User: The target is a bacterial DUF1788 domain-containing protein, possibly just one domain of it, and the binder is a nanobody, numbered sequentially along its chain.

Target: MSDIDALVGAYERFVTLPWSRNLAPAQRVWMVVYPPNDERRLRARIAAFAVATAKAHKAWSVADVTNSFGDWIGRNPYRETYFKGPDRLSAAALRDFERDLVAQARTSLGGTANDSDTVVAILGVGSLFPFTKVSKFIEDLAPEVAGRLVVFFPGERDGSNYRLLEARDGWNYLATPITATEDMS

Starting nanobody: QVQLQESGGGLVQAGGSLRLSCAVSGSTISTYNMGWYRQAPGKQREFVASIFTGGETFYRDSVKGRFTISRDNAKNTVYLQMNSLKPEDTAVYYCNAQDLEVRSIRFNPHYWGQGTQVTVSS

Predicted complex (target, then binder):
């Protein structure tokens, strides 16, 4: 059994537990943590997470934000200016990127966002660094999801802190970790 | 584009059987996970059964052993065989389709039918 197979098993046990209905948005976030070197293996197994979710009688929706910055900059009317002078890509512009990403996620979810029995899953958050913080994106997205927001997180957990791709993201400790070594002993 | 049309509902006595059908147009069902949900008056829509592209099936506990989901890819149709029906099975039954393709930036959609009424009298 690979570490990713163990991770699917841990997820399945967790998603099957009764879901509380009166949680703050941050409390409805689940962090599925995996080593960055396992990215390919994880992606090959995403369908298994959907199966585990179906076994728990919950709906599943998933998106990959890996190409989100490239998509945003390609649609940006000032893209030629940014290509010629990258220093012109201001902090304000990058906040606009983050807001656009949240807006696209909400729009594509449609009515699914309001279903309390749905897992909304996100892949590719490692690609948001350095343009925006993963913590900010999730903080802004979590209130838009009535069920559970599941973030596939390429990194490590050290106590209550999450480290994305060897960098500390400053993540809040209310998010629930799911790891291959299932426990919080 | 993808459209789902349920049929086969009706009135049946407790203990009886019905077979629901869901005809899909605008795409082939071979790549979709297909499912049935139901909603009784005043209640939230609830999962009944699903069948994945690989053939795995999943059932709500209260219907296991009585209901069977199946698909016929050649007819582009999904079925729900409902046996030993009980009054508590009375609901509108909805067909659902979703592919599991991981999409860039946007979430993969769910497609829903209009529903078919099943009424089980005692």
């Amino acid at each position: 059994m690979s570490d990713i197979d163990a991770l699917v098993g841990a997820y399945e046990r967790f998603v099957t537990l009764p879901w509380s209905r009166n949680l703050a948005p941050a409390q409805r976030v689940w962090m599925v943590v995996y080593p960055p070197n396992d990215e390919r293996r994880l992606r090959a197994r995403i369908a298994a997470f959907a199966v585990a979710t179906a076994k728990a009688h919950k709906a599943w929706s998933v998106a990959d934000v890996t190409n989100s910055f490239g998509d945003w900059i390609g649609r940006n009317p000032y893209r030629e200016t940014y290509f010629k002078g990258p220093d012109r890509l201001s902090a304000a512009a990058l906040r606009d990127f983050e807001r656009d990403l949240v807006a696209q996620a909400r729009t594509s979810l449609g009515g699914t966002a309001n279903d309390s029995d749905t897992v909304v899953a996100i892949l590719g958050v490692g690609s948001l660094f350095p343009f925006t913080k993963v913590s900010k994106f999730i903080e802004d997205l979590a209130p838009e999801v009535a069920g559970r927001l599941v973030v596939f997180f390429p990194g490590e957990r050290d106590g209550s802190n999450y480290r994305l791709l060897e960098a500390r993201d400053g993540w809040n400790y209310l998010a629930t970790p799911i790891t291959a070594t299932e426990d919080m002993s | 584009q993808v459209q789902l049309q349920e049929s086969g509902g009706g009135l049946v006595q407790a203990g009886g059987s019905l077979r629901l059908s869901c005809a899909v147009s605008g795409s082939t069902i071979s790549t979709y996970n297909m499912g049935w949900y139901r909603q009784a008056p005043g209640k939230q829509r609830e999962f009944v059964a699903s069948i994945f592209t690989g053939g795995e099936t999943f059932y709500r506990d209260s219907v296991k052993g009585r209901f069977t989901i199946s698909r016929d890819n050649a007819k582009n149709t999904v079925y729900l065989q409902m046996n030993s029906l009980k009054p508590e099975d009375t609901a509108v039954y909805y067909c659902n389709a979703q592919d599991l393709e991981v999409r860039s930036i946007r979430f993969n959609p769910h497609y829903w039918g209009q529903g078919t009424q099943v009424t089980v009298s005692s």

Where does the nanobody sit?

Advisor: It covers the target strand from Ala59 to Asp64 and the neighboring helices. CDR3 runs along that strand, while CDR2 meets the helix carrying target Ala50, Val51 and Ala54. The structures and binding effects here may be plausible, but all are computed, not measured.

User: What happens in the opening round, with S104N and R106M in CDR3?

Advisor: The pair is a large predicted loss. Binder Ser104 grazes target Asp64 and Asn67, and binder Arg106 rests against target Ser108. The variant has no reliable pose, and neither substitution can be blamed alone.

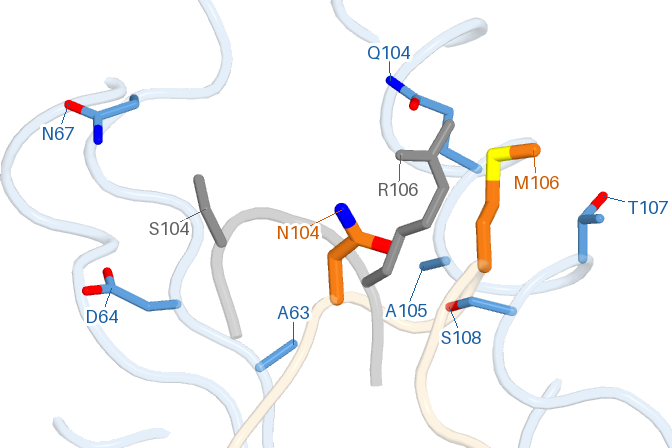
S104N and R106M laid onto the earlier pose near target Asp64, Asn67 and Ser108, with old side chains gray, new ones orange and target residues blue. Each close-up shows one of several predicted models, with close polar atoms joined by dashes; a bond that most other predictions lack is treated as absent in the text.

User: And V102M with R103N, also in CDR3?

Advisor: The calculation strongly disfavors them. Binder Val102 nestles against target Val62, Asp64 and Leu123, while binder Arg103 pairs backbone to backbone with Asp64. The variant cannot be placed confidently; a longer side chain at 102 might disturb that pairing, but the effects are not separated.

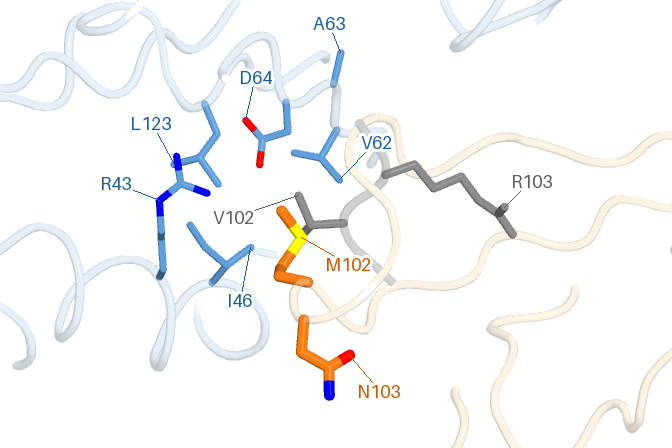
V102M and R103N beside target Val62, Asp64 and Leu123.

User: What about V102I alone?

Advisor: It is expected to be a much weaker binder. Isoleucine keeps valine's partners and adds target Ile46 and Ala63, so the contacts do not explain the drop. Perhaps the extra carbon crowds a spot that valine already fills.

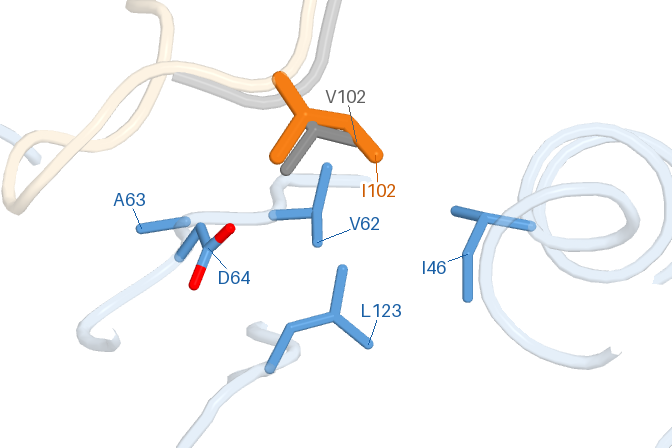
V102I among target Ile46, Val62, Ala63, Asp64 and Leu123.

User: How does F58Q in CDR2 fare with F107M in CDR3?

Advisor: Together they are predicted to be very damaging. Binder Phe58 lies against target Val51, Ala54 and Lys55. Binder Phe107 fills a largely hydrophobic pocket that includes target Val62, Ala63, Ala105, Leu109, Val120 and Ile122. With both rings gone, no dependable pose emerges, and either change could be responsible.

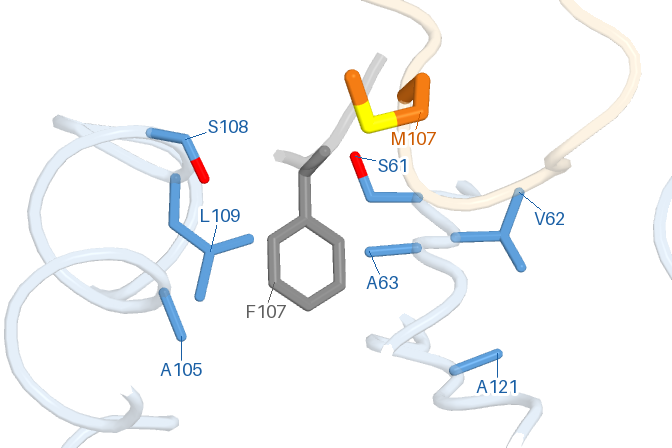
F107M laid onto the earlier pose near target Val62, Ala63, Ala105 and Leu109.

User: What does E56Q do in CDR2?

Advisor: It brings a predicted gain and becomes the best design so far. Glutamate and glutamine both only brush target Val51, so the contacts offer no explanation. Removing a charge beside a nonpolar surface may help.

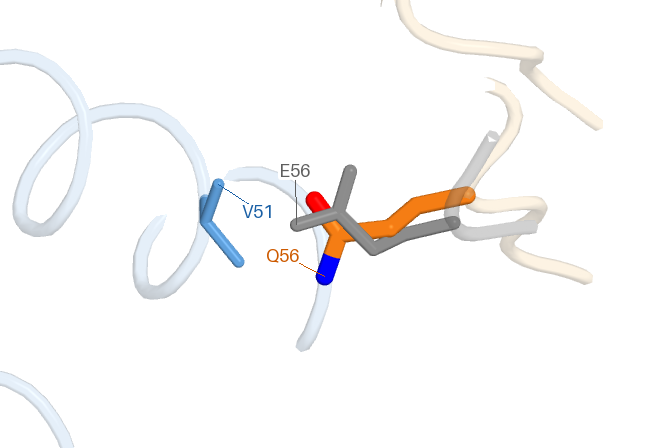
E56Q next to target Val51.

User: With that carried forward, what about F107E?

Advisor: A large loss is predicted. Binder Phe107 occupies the pocket around target Val62 and Leu109, whereas the glutamate variant has no trustworthy pose. Burying a carboxylate among nonpolar side chains is probably too costly.

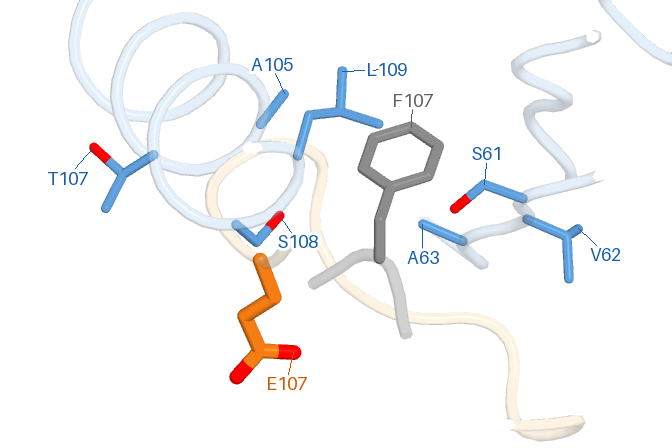
F107E laid onto the earlier pose near target Val62, Ala105 and Leu109.

User: And its CDR3 neighbor, with N108D?

Advisor: This is strongly disfavored by the calculation. Binder Asn108 hydrogen-bonds to target Ser61 through both backbone and side chain, but the variant cannot be placed reliably. Aspartate has nearly the same shape, which suggests that its charge or its missing amide donor is the trouble.

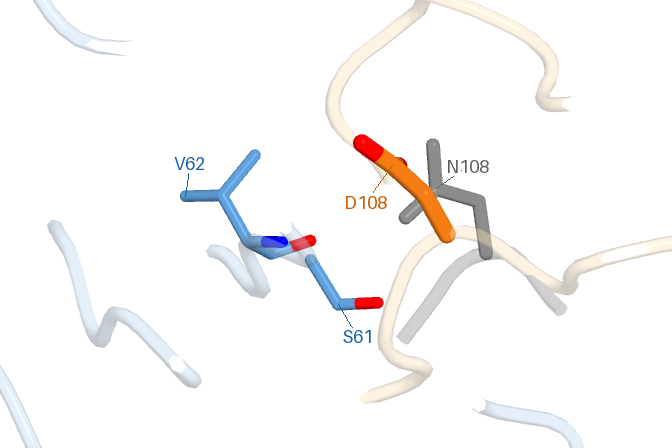
N108D beside target Ser61 and Val62.

User: What does the round with R106E show?

Advisor: It is predicted to be tolerated, with no real change, and is not carried forward. Arginine leans on target Ser108, while glutamate only skims Ser108, Val62 and Ala63. Binder Asn108 also loses its hydrogen bonds to target Ser61. Neither those bonds nor a positive charge at 106 appears essential.

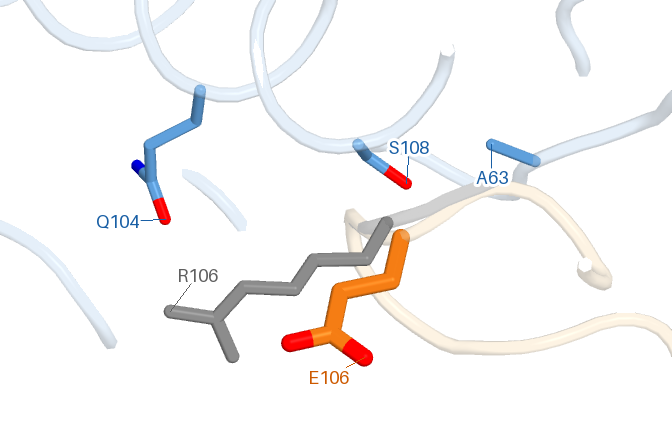
R106E near target Ala63, Gln104 and Ser108.

User: How about I105V with F107G in CDR3?

Advisor: That variant is expected to be a far weaker binder. Binder Ile105 pairs its backbone with target Asp64 and touches Ser68, Asp71 and Gln104. Afterwards the pose is uncertain. Glycine at 107 would leave the hydrophobic pocket empty, a likely cause, though this round does not isolate it.

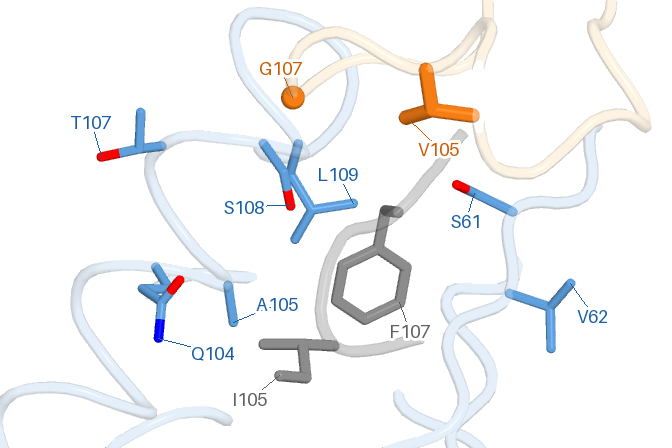
I105V and F107G laid onto the earlier pose near target Val62, Gln104 and Leu109.

User: And R106N with H110Y, in the same loop?

Advisor: The prediction is a large loss. Binder Arg106 contacts target Ser108, and binder His110 hydrogen-bonds to the backbone of target Trp60. The variant has no convincing pose. Since position 106 accepts glutamate, the bulkier tyrosine is a suspect, but it is not tested alone.

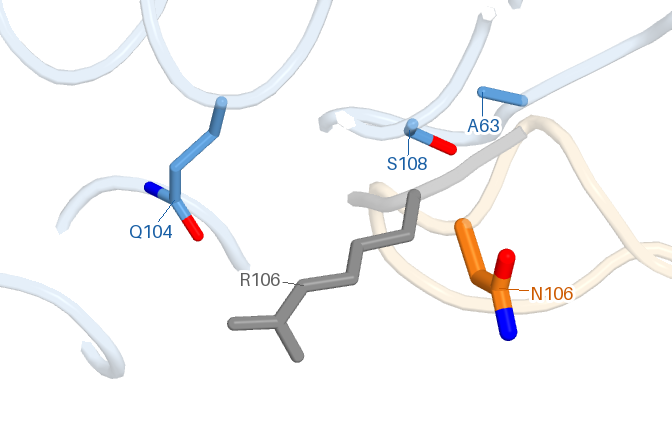
R106N near target Ala63, Gln104 and Ser108.

User: What comes of Q56I with F107L?

Advisor: They are predicted to be severely damaging. Binder Gln56 has only a glancing contact with target Val51, binder Phe107 sits in its pocket, and the variant yields no reliable pose. Leucine may fill the pocket less well than a flat ring, but the change at 56 could also matter.

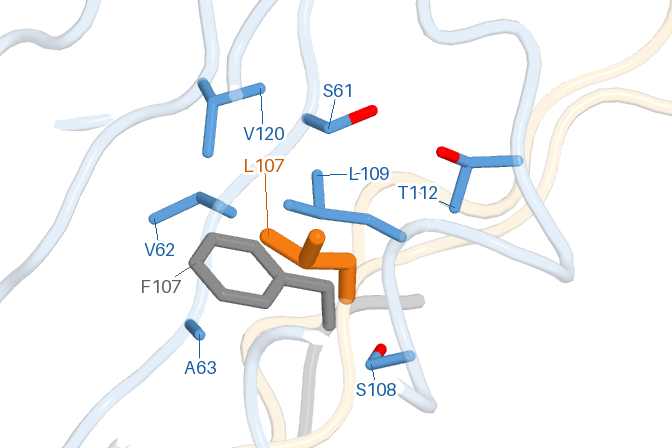
F107L among target Val62, Ala63, Leu109 and Val120.

User: What about Q56R by itself?

Advisor: The calculation disfavors it heavily. Glutamine's faint contact with target Val51 gives way to an uncertain pose, and so small a contact cannot explain the result. Glutamine outperforms both glutamate and arginine, suggesting that this position prefers to be uncharged.

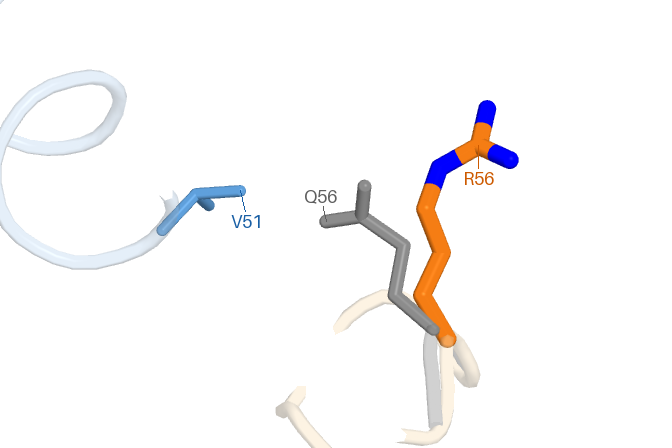
Q56R laid onto the earlier pose beside target Val51.

User: How do I105G and R106V fare together?

Advisor: The pair is predicted to be advantageous and joins E56Q in the best design so far. Binder Gly105 gives up isoleucine's contacts with target Ser68, Asp71 and Gln104 but keeps the backbone pairing with Asp64. Binder Val106 takes arginine's place against target Ser108.

Elsewhere, binder Gln98 and His110 gain contact with target Ala59, and the His110 backbone hydrogen-bonds to target Thr112. Binder Gln44 loses its hydrogen bond to target Arg21, binder Leu100 leaves target Ala50, and the side chain of binder Asn108 releases target Ser61. Smaller residues may let the loop settle differently, though neither substitution can take the credit alone.

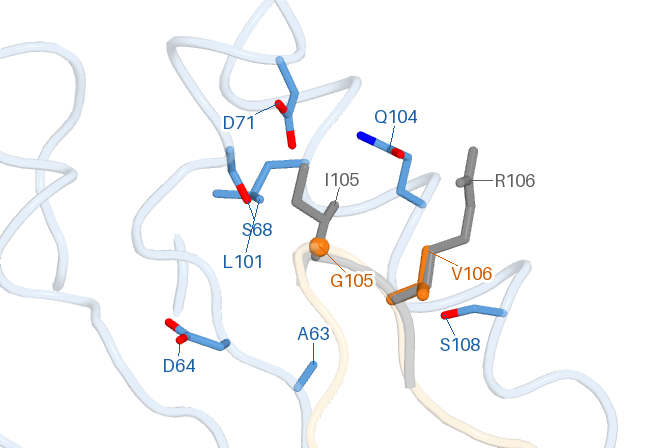
I105G and R106V near target Asp64, Ser68, Asp71, Gln104 and Ser108.

User: On that design, what does F52Y do in CDR2?

Advisor: It is expected to be a weaker binder. Tyrosine keeps phenylalanine's contacts with target Ala50, Val51 and Ala54 and adds a hydrogen bond to the Ala50 backbone. However, binder Gln98 and His110 lose their new contacts with target Ala59, and His110 its bond to target Thr112. Accommodating the hydroxyl may shift the nanobody at CDR3's expense.

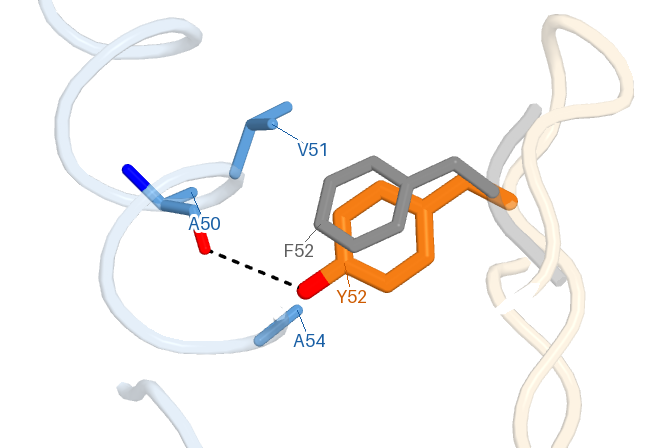
F52Y against target Ala50, Val51 and Ala54.

User: And P109I in CDR3?

Advisor: Here the predicted loss is large. Binder Pro109 lightly touches target Ser108, Leu109 and Thr112, while isoleucine makes no lasting contact. Binder Asn108 gains hydrogen bonds to the target Val62 backbone, but the contacts with target Ala59 and the bond to Thr112 disappear. Proline's rigid ring probably helps shape the loop.

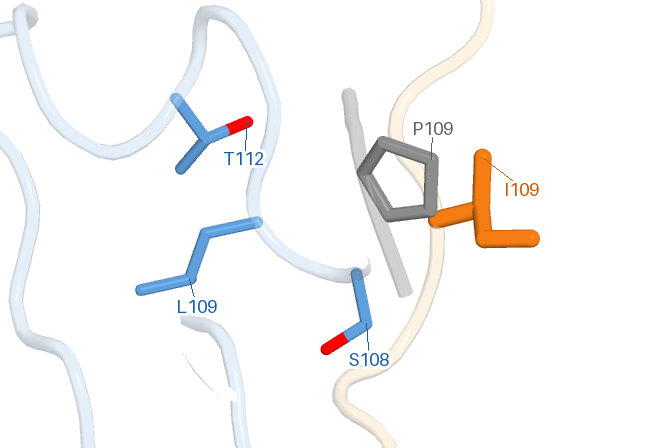
P109I near target Ser108, Leu109 and Thr112.

User: What happens with G105F?

Advisor: It is predicted to be highly damaging. Phenylalanine retains the backbone pairing with target Asp64 and reaches Asn67, Ser68 and Asp71, and binder Asn108 gains a hydrogen bond to target Val62. Yet binder Gln98, Val102 and Val106 lose their packing against target Ala59, Val62 and Ser108, respectively. A bulky ring on this polar patch may displace the loop.

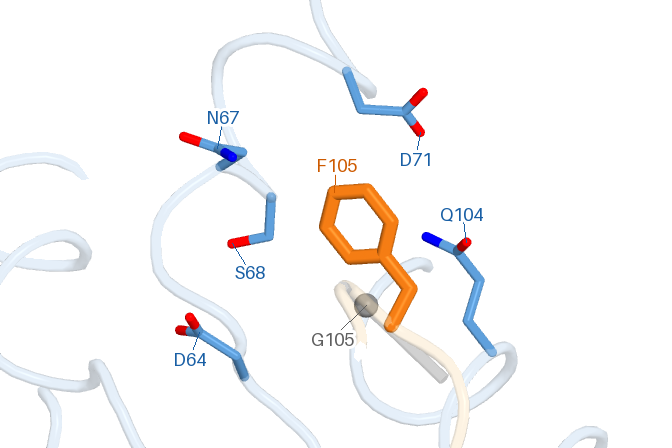
G105F near target Asp64, Asn67, Ser68 and Asp71.

User: Which design comes out best overall?

Advisor: The one carrying E56Q, I105G and R106V. It is expected to be a much stronger binder than the start, and its interface is modelled with confidence.

Final nanobody: QVQLQESGGGLVQAGGSLRLSCAVSGSTISTYNMGWYRQAPGKQREFVASIFTGGQTFYRDSVKGRFTISRDNAKNTVYLQMNSLKPEDTAVYYCNAQDLEVRSGVFNPHYWGQGTQVTVSS

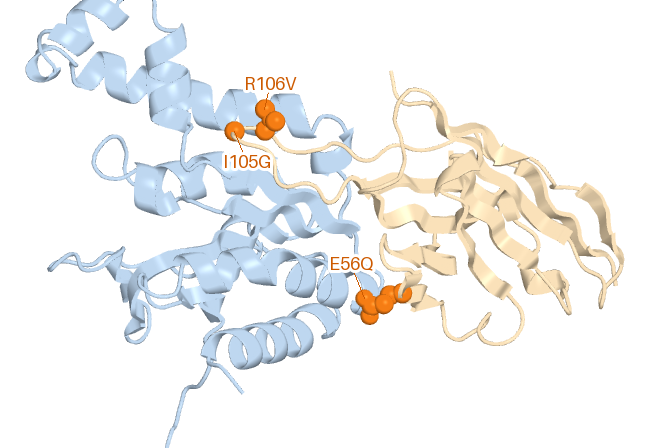
The final complex, with the target pale blue, the binder pale orange and the side chains that differ from the start as orange spheres.

User: So what does this target want from a binder?

Advisor: The predictions favor a CDR3 that follows the target strand, with the backbones of binder Arg103 and Gly105 bonding to target Asp64, binder Asn108 to Ser61, and the side chains of binder Gln98 and His110 to the Trp60 backbone. Binder Phe107 fills the hydrophobic pocket. Every variant replacing it fares much worse, although only glutamate is tested alone.

Around that core, the calculation prefers compact valine at binder position 102, glycine at 105 together with valine at 106, neutral asparagine at 108 and proline at 109. In CDR2, it favors uncharged Gln56, with Phe52 and Phe58 covering target Val51 and Ala54. Binder Phe47 and Tyr59 complete the interface at target His57.

The predictions argue against charge at binder positions 56, 107 and 108, extra bulk at 102 and 105, and a hydroxyl on the ring at 52. An added contact is no guarantee of a predicted gain, especially when contacts elsewhere are lost with it.